# Side-chain swaps in a nanobody against a Flavobacterium tRNA_anti-like protein

The target was the tRNA_anti-like protein from Flavobacterium.

Target sequence: MKKSFKIGLIGLLLVAVAGYFGYRYVYHSERRDVQKEAAAFTLKALDLHQAFVANTEKANATYLEKATEVSGTVTATEGNQLILDEKVVCISQTPLTTKVGAKVTVKGRVIGYDDFLDEIKMDQCTLIP

Starting nanobody, numbered sequentially along the chain: EVQLVESGGGVVQPGGSLRLSCAASGFAISKYYMYWYRQAAGIERELIAAILLDGRTLYVDSVKGRFTISRDNSENTMYLQMNSLRAEDTGLYYCAREDPDKVIPGGRTIDIWGQGTLVTVSS

Predicted starting complex, target first:
């Protein structure tokens, strides 16, 4: 087997390996796992809502994109959503198992406030035991 | 297939009433936030009313007290009762379903629109 063919094959393999790890680095570093982050805040759903109502700009600066634990009473549930105290919509990547009336704590990422619906949205939510 | 079909539009005099219907197929309307939008000529679609998962209803100020959103889960149909109609209510009325899987800051993402039904308020 010619030396140049072996060198070319090894070089192609090294490029493929580097490309694979480069792809995995970019893909992995772009996927935030909110559940592995320590919560930046722990508070009640109604207190979080009041913060946004009192000063939406300040609340955005404080909470937006932050991993947050929010406690409250489930007022609605459907599939991968639950709503705490009519004010915090918690959207999960998997179906949430709970019932209306349950007192729960949810950990997720604060996405923002919808002033028409008067609701805070959170995504990547899970129920905390 | 997932569809929304509006009906009940027409021509009405100022002060008149119309009832719009939005028939859904391929999904249960009770499982989604549902909306009515309207579009006047040369203007972007504007949100006018919402019905939430728990049945609460919300309205923009310009229609509050005159319009009533409702739904009949057994008929899988949403309604908009429009009373005391004014010339500025003229436009194309759409029902819409919120996309529960797409979340944007401070906003709503709609994944299904109806074709619209025309409401004309003129003397």
């Amino acid at each position: 087997m010619k030396k140049s063919f072996k060198i070319g094959l090894i070089g192609l393999l090294l490029v493929a390996v580097a490309g694979y790890f480069g792809y995995r680095y970019v893909y992995h570093s772009e996927r935030r796992d909110v559940q592995k982050e320590a919560a930046a805040f722990t508070l009640k759903a109604l207190d979080l809502h009041q913060a946004f109502v009192a000063n939406t700009e300040k609340a955005n600066a404080t909470y937006l994109e932050k991993a947050t634990e929010v406690s409250g009473t489930v007022t609605a549930t459907e599939g991968n959503q639950l709503i705490l105290d009519e004010k915090v919509v918690c959207i999960s990547q998997t179906p949430l198992t709970t019932k209306v009336g349950a007192k729960v704590t949810v950990k997720g990422r604060v996405i923002g406030y919808d002033d028409f619906l008067d609701e805070i949205k959170m995504d990547q939510c899970t129920l905390i035991p | 297939e997932v569809q929304l079909v509006e009906s009940g539009g027409g021509v009405v005099q100022p002060g008149g009433s119309l009832r719009l219907s939005c028939a859904a197929s391929g999904f249960a309307i009770s499982k989604y936030y549902m909306y009515w939008y309207r579009q006047a000529a040369g203007i972007e679609r504007e949100l006018i009313a919402a019905i939430l998962l728990d049945g609460r209803t919300l309205y923009v100020d310009s229609v509050k007290g005159r319009f009533t959103i409702s739904r009949d889960n057994s008929e899988n149909t949403m309604y908009l009762q429009m009373n005391s109609l004014r010339a500025e209510d003229t436009g194309l009325y759409y029902c819409a379903r919120e996309d529960p899987d797409k979340v944007i800051p401070g906003g709503r993402t709609i994944d299904i629109w109806g074709q619209g039904t025309l409401v004309t308020v003129s003397s």

All structures and binding changes described here were computed, not measured in the lab.

## G106->S and R108->W

All told, the mutant combining G106->S and R108->W in CDR3 was predicted to bind far more weakly than the starting design. Binder R108 had formed a salt bridge with target D114 and rested against L117, while G106 had grazed target G112 and Y113. The mutant could not be placed reliably. Losing the charge pair was a plausible cause, although the two swaps were not separated here.

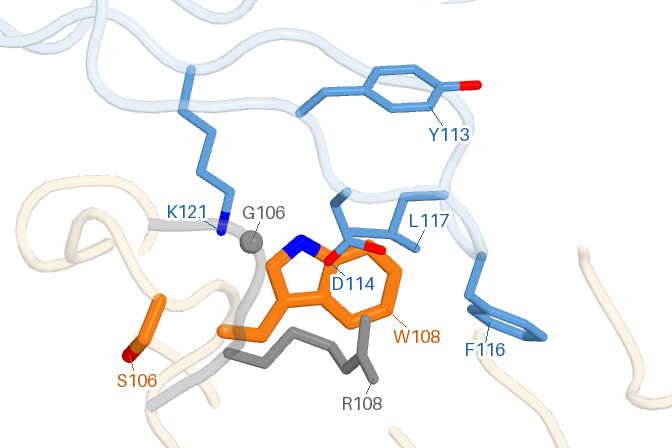
R108->W and G106->S overlaid on the starting pose, with old side chains in gray, new ones in orange and target Y113, D114, F116, L117 and K121 in blue. Here and below, any dashes link polar atoms that lie close in one sampled model; the description keeps to bonds found in a majority of the models.

## P105->I

The main effect of P105->I in CDR3 was a much weaker predicted interaction. Isoleucine kept proline's contact with target I111 and also reached L64 and G112. Other packing appeared nearby, but binder E98 lost its salt bridge to target K121, and binder Y33 left target I83. Proline's rigid ring may have held the loop in a useful shape.

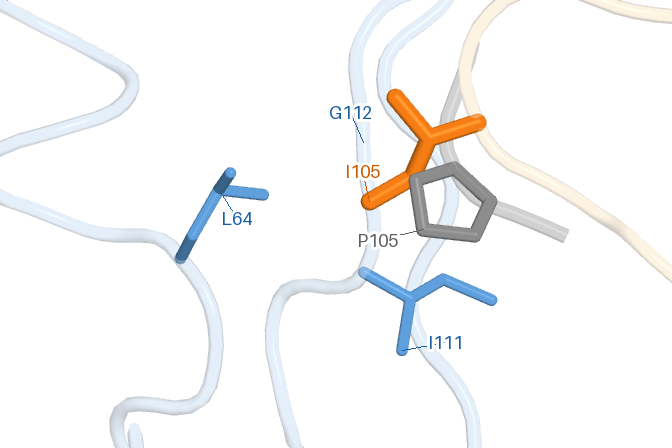
P105->I with target L64, I111 and G112.

## R108->Y

When R108->Y was introduced alone, predicted binding fell sharply. No dependable pose emerged, suggesting that a neutral aromatic ring could not replace arginine opposite the acidic target D114.

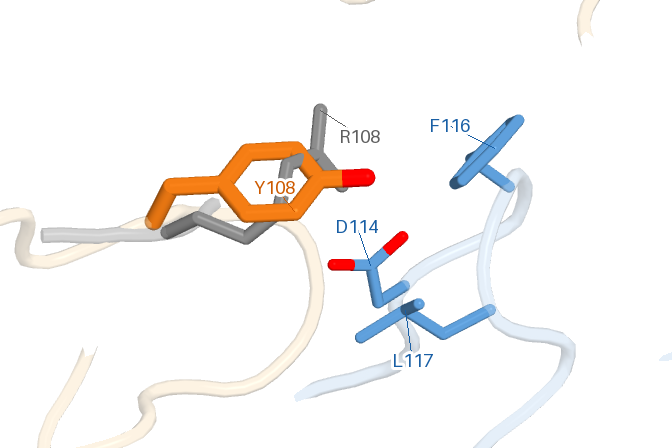
R108->Y overlaid on the starting pose, with target D114, F116 and L117.

## Y59->L and V103->R

Overall, the mutant with Y59->L in CDR2 and V103->R in CDR3 was predicted to bind about as well as the current lead. Either residue at binder position 59 only brushed target F116. R103 kept valine's contacts with target I111 and K121 and added I91, but its positive charge beside K121 may have offset that gain. Neither swap was kept.

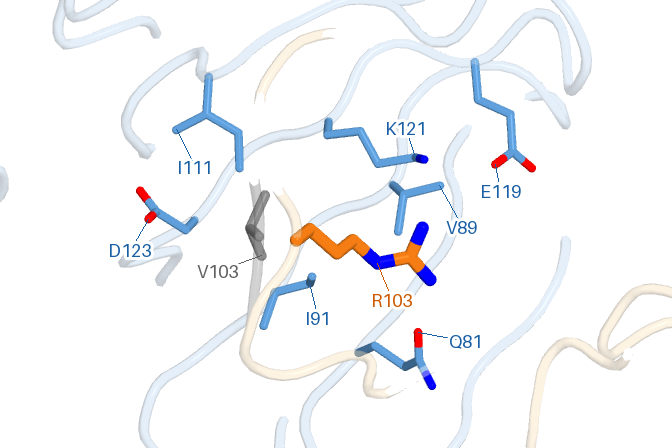
V103->R with target Q81, V89, I91, I111, E119, K121 and D123.

## D54->K

The effect of D54->K in CDR2 was to weaken the modelled interaction. Aspartate had sat near the similarly charged target E86, yet lysine settled against target A76 without pairing with E86. Binder R56 meanwhile lost its E86 contact and its salt bridge to target E119, which probably outweighed any relief of repulsion.

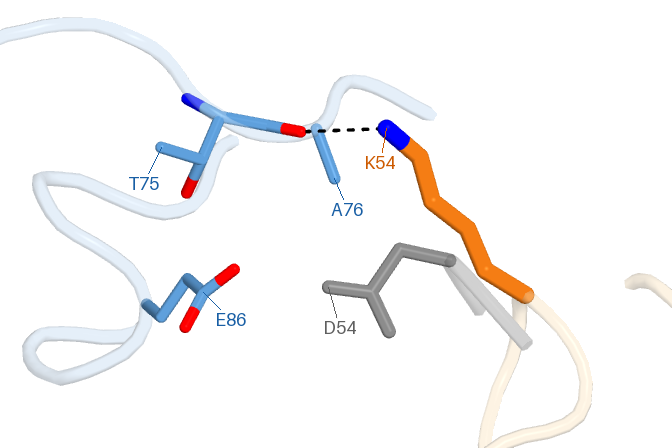
D54->K with target T75, A76 and E86.

## L53->N

With L53->N introduced into CDR2, binding was predicted to be far weaker. Leucine had lain against target E78, whereas the mutant had no well-defined placement. Asparagine is similar in size but polar, so the position appeared to need a nonpolar surface.

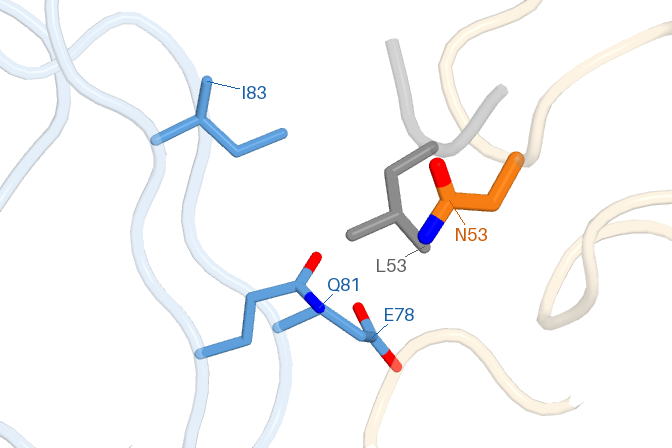
L53->N with target E78, Q81 and I83.

## Y33->R

On balance, the CDR1 mutant Y33->R was predicted to bind more weakly. Tyrosine had contacted target I83, L117 and E119 and hydrogen-bonded to E119. Arginine made only a salt bridge to E119. Elsewhere, target K121 traded its salt bridge with binder E98 for a hydrogen bond to the backbone of binder G107. The new charge pair apparently did not compensate for the ring's packing.

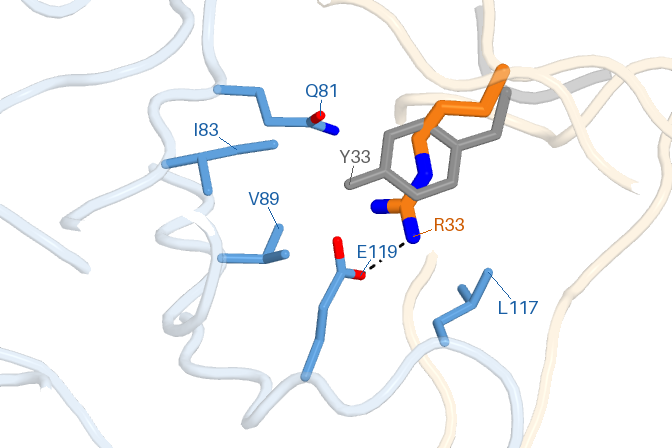
Y33->R with target Q81, I83, V89, L117 and E119.

## R108->K

The key result for R108->K was a greatly weakened predicted interaction. Lysine preserved the salt bridge to target D114 but no longer reached L117. Binder Y33 and V103 also lost contact with target I83 and K121, respectively, although binder L53 gained target Q81. Positive charge alone thus seemed insufficient, and arginine's longer reach and flat guanidinium group probably mattered.

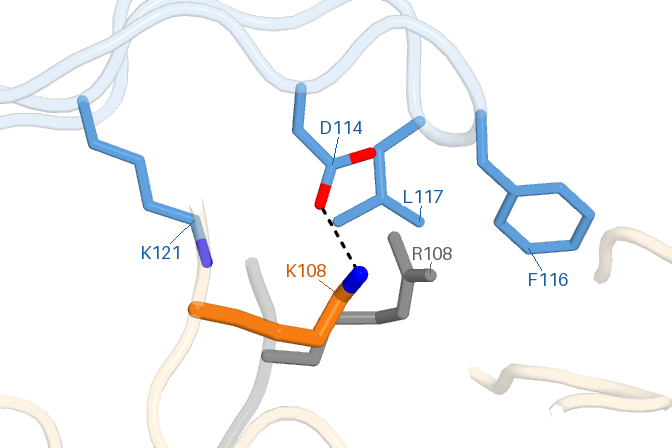
R108->K with target D114, F116, L117 and K121.

## Y33->D

When Y33->D was introduced, computed binding dropped steeply, and the binder's position on the target became uncertain. Aspartate removed the aromatic ring and would have put a negative charge beside target E119, which may explain why it fared worse than arginine.

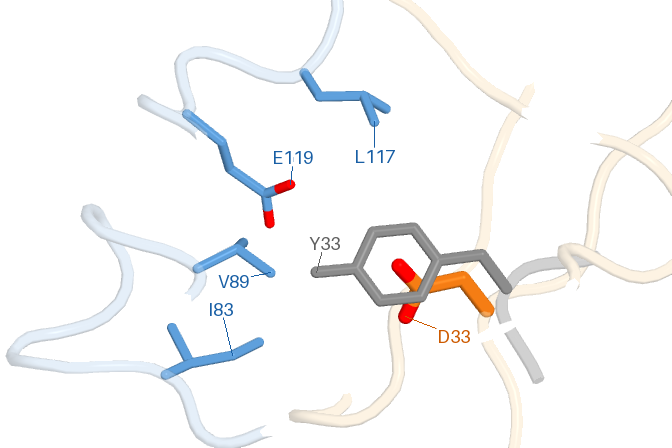
Y33->D with target I83, V89, L117 and E119.

## L52->F

All told, the CDR2 mutant L52->F was predicted to bind far more weakly. Leucine had only skimmed target L117 and E119, yet the mutant yielded no trustworthy pose. Those slight contacts did not explain the loss, though the larger ring may have lacked room. The starting design remained the current lead.

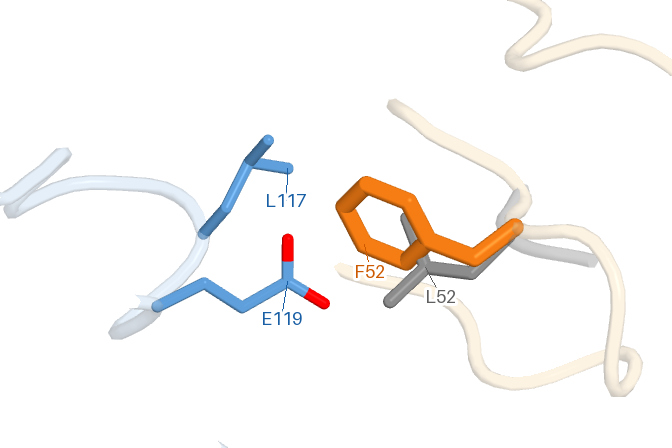
L52->F overlaid on the starting pose, with target L117 and E119.

## L58->A

The effect of L58->A in CDR2 was to strengthen the predicted interaction. Leucine had touched target F116 and L117, and alanine retained only F116. However, binder L52 now settled against L117, and the backbone of binder G107 hydrogen-bonded to target K121. The smaller side chain may have let the surfaces fit more closely. This mutant became the current lead.

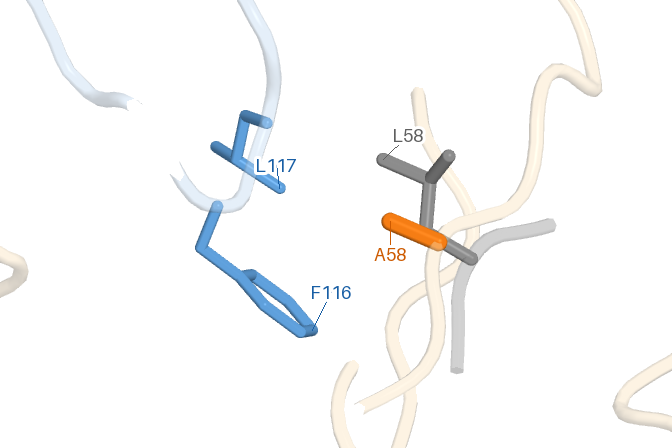
L58->A with target F116 and L117.

## K31->S and I110->L

When K31->S in CDR1 and I110->L in CDR3 were added to the current lead, predicted binding improved. Lysine had leaned on target E78 without forming a salt bridge, while serine kept the contact and added a hydrogen bond. Binder position 110 made no lasting target contact in either form. The hydrogen bond offered an explanation, but neither swap was tested alone. Both were carried forward.

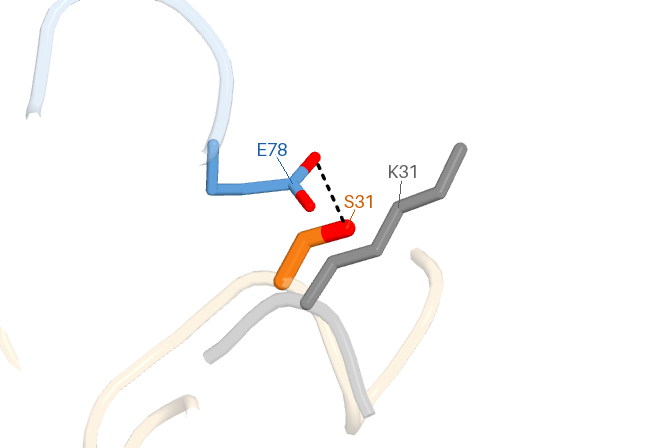
K31->S with target E78.

## L53->F

Overall, the L53->F mutant was predicted to bind more strongly than the current lead. Where leucine had met only target E78, phenylalanine spanned E78, Q81 and I83, suggesting that a broad ring suited this strand surface. Binder D54 also came to rest against target A76 and was no longer close to the acidic E86. The swap was kept.

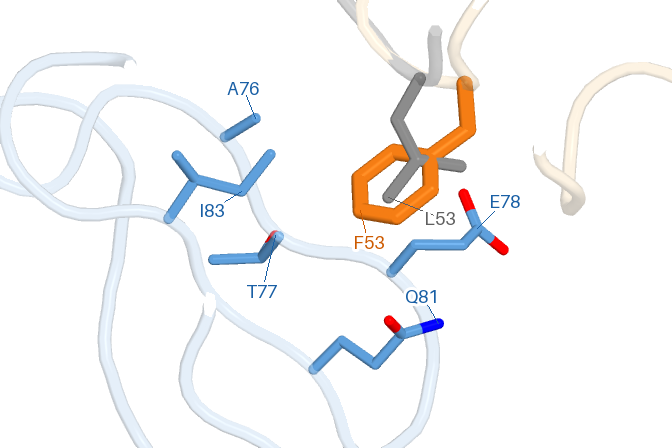
L53->F with target A76, T77, E78, Q81 and I83.

## F53->S

The main consequence of F53->S was a far weaker modelled interaction. Serine held none of the ring's contacts, and binder D54 left target A76. A backbone hydrogen bond from binder G107 to target K121 did not make up the difference. Together with the asparagine mutant, this pointed to a need for nonpolar bulk, and F53 was retained.

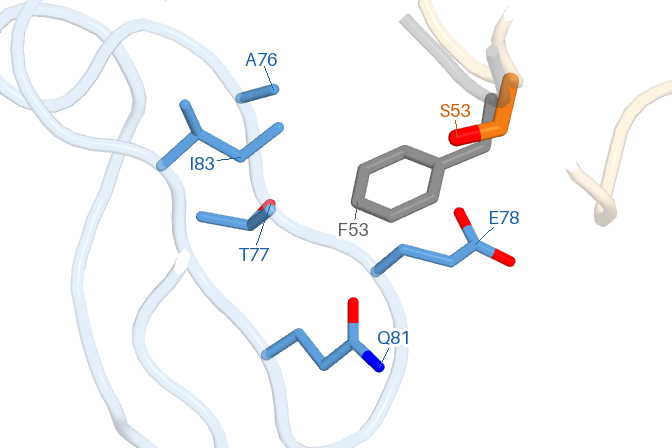
F53->S with target A76, T77, E78, Q81 and I83.

## L52->I and D54->E

With L52->I and D54->E introduced together, predicted binding weakened. The new residues kept their predecessors' contacts with target L117 and A76, respectively. Binder R56 gained a hydrogen bond to the L117 backbone but no longer lay against target E86. These changes did not clearly explain the decline or assign it to one swap, and neither swap was kept.

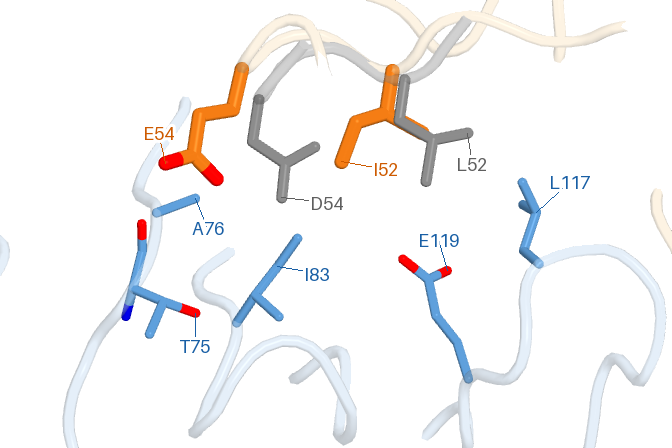
D54->E and L52->I with target T75, A76, I83, L117 and E119.

## The design with K31->S, L53->F, L58->A and I110->L

The best design of the series carried K31->S, L53->F, L58->A and I110->L. Its interface was modelled with confidence, and its predicted binding ranked far above that of the starting nanobody.

Final sequence: EVQLVESGGGVVQPGGSLRLSCAASGFAISSYYMYWYRQAAGIERELIAAILFDGRTAYVDSVKGRFTISRDNSENTMYLQMNSLRAEDTGLYYCAREDPDKVIPGGRTLDIWGQGTLVTVSS

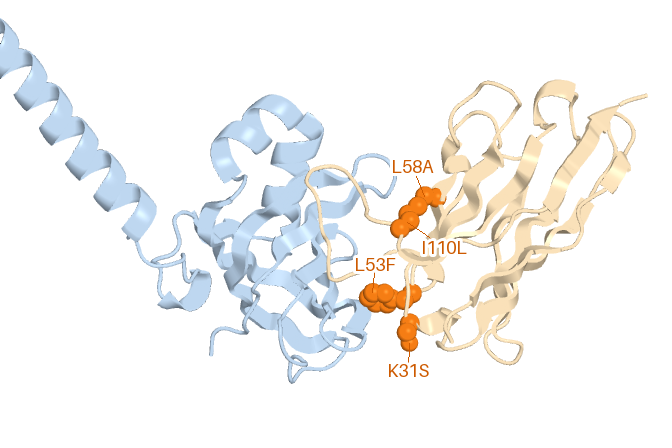
The whole final complex, with the target in pale blue, the binder in pale orange and the side chains that differ from the start as orange spheres.

## What the predictions favored

The predictions favored aromatic rings at two binder positions. Y33 combined packing against target L117 with a hydrogen bond to E119, and F53 covered target E78, Q81 and I83. Around the target's F116 and L117 loop, the best design used aliphatic residues: binder L47, A50, A58 and V60 met F116, and L52 met L117. At position 58, alanine was preferred to leucine.

Three salt bridges accompanied this packing, linking binder R56, E98 and R108 to target E119, K121 and D114, respectively. Arginine was strongly preferred at position 108, even over lysine. Binder V103 and P105 supplied nonpolar contact with target I111, while the small, polar S31, favored in combination with L110, hydrogen-bonded to target E78.

The predictions argued against charged residues at binder position 33, small or polar ones at 53, lysine at 54, phenylalanine at 52, isoleucine at 105 and aromatic rings at 108. Placing a positive residue near an acidic target residue did not help when established packing or salt bridges were lost along the way.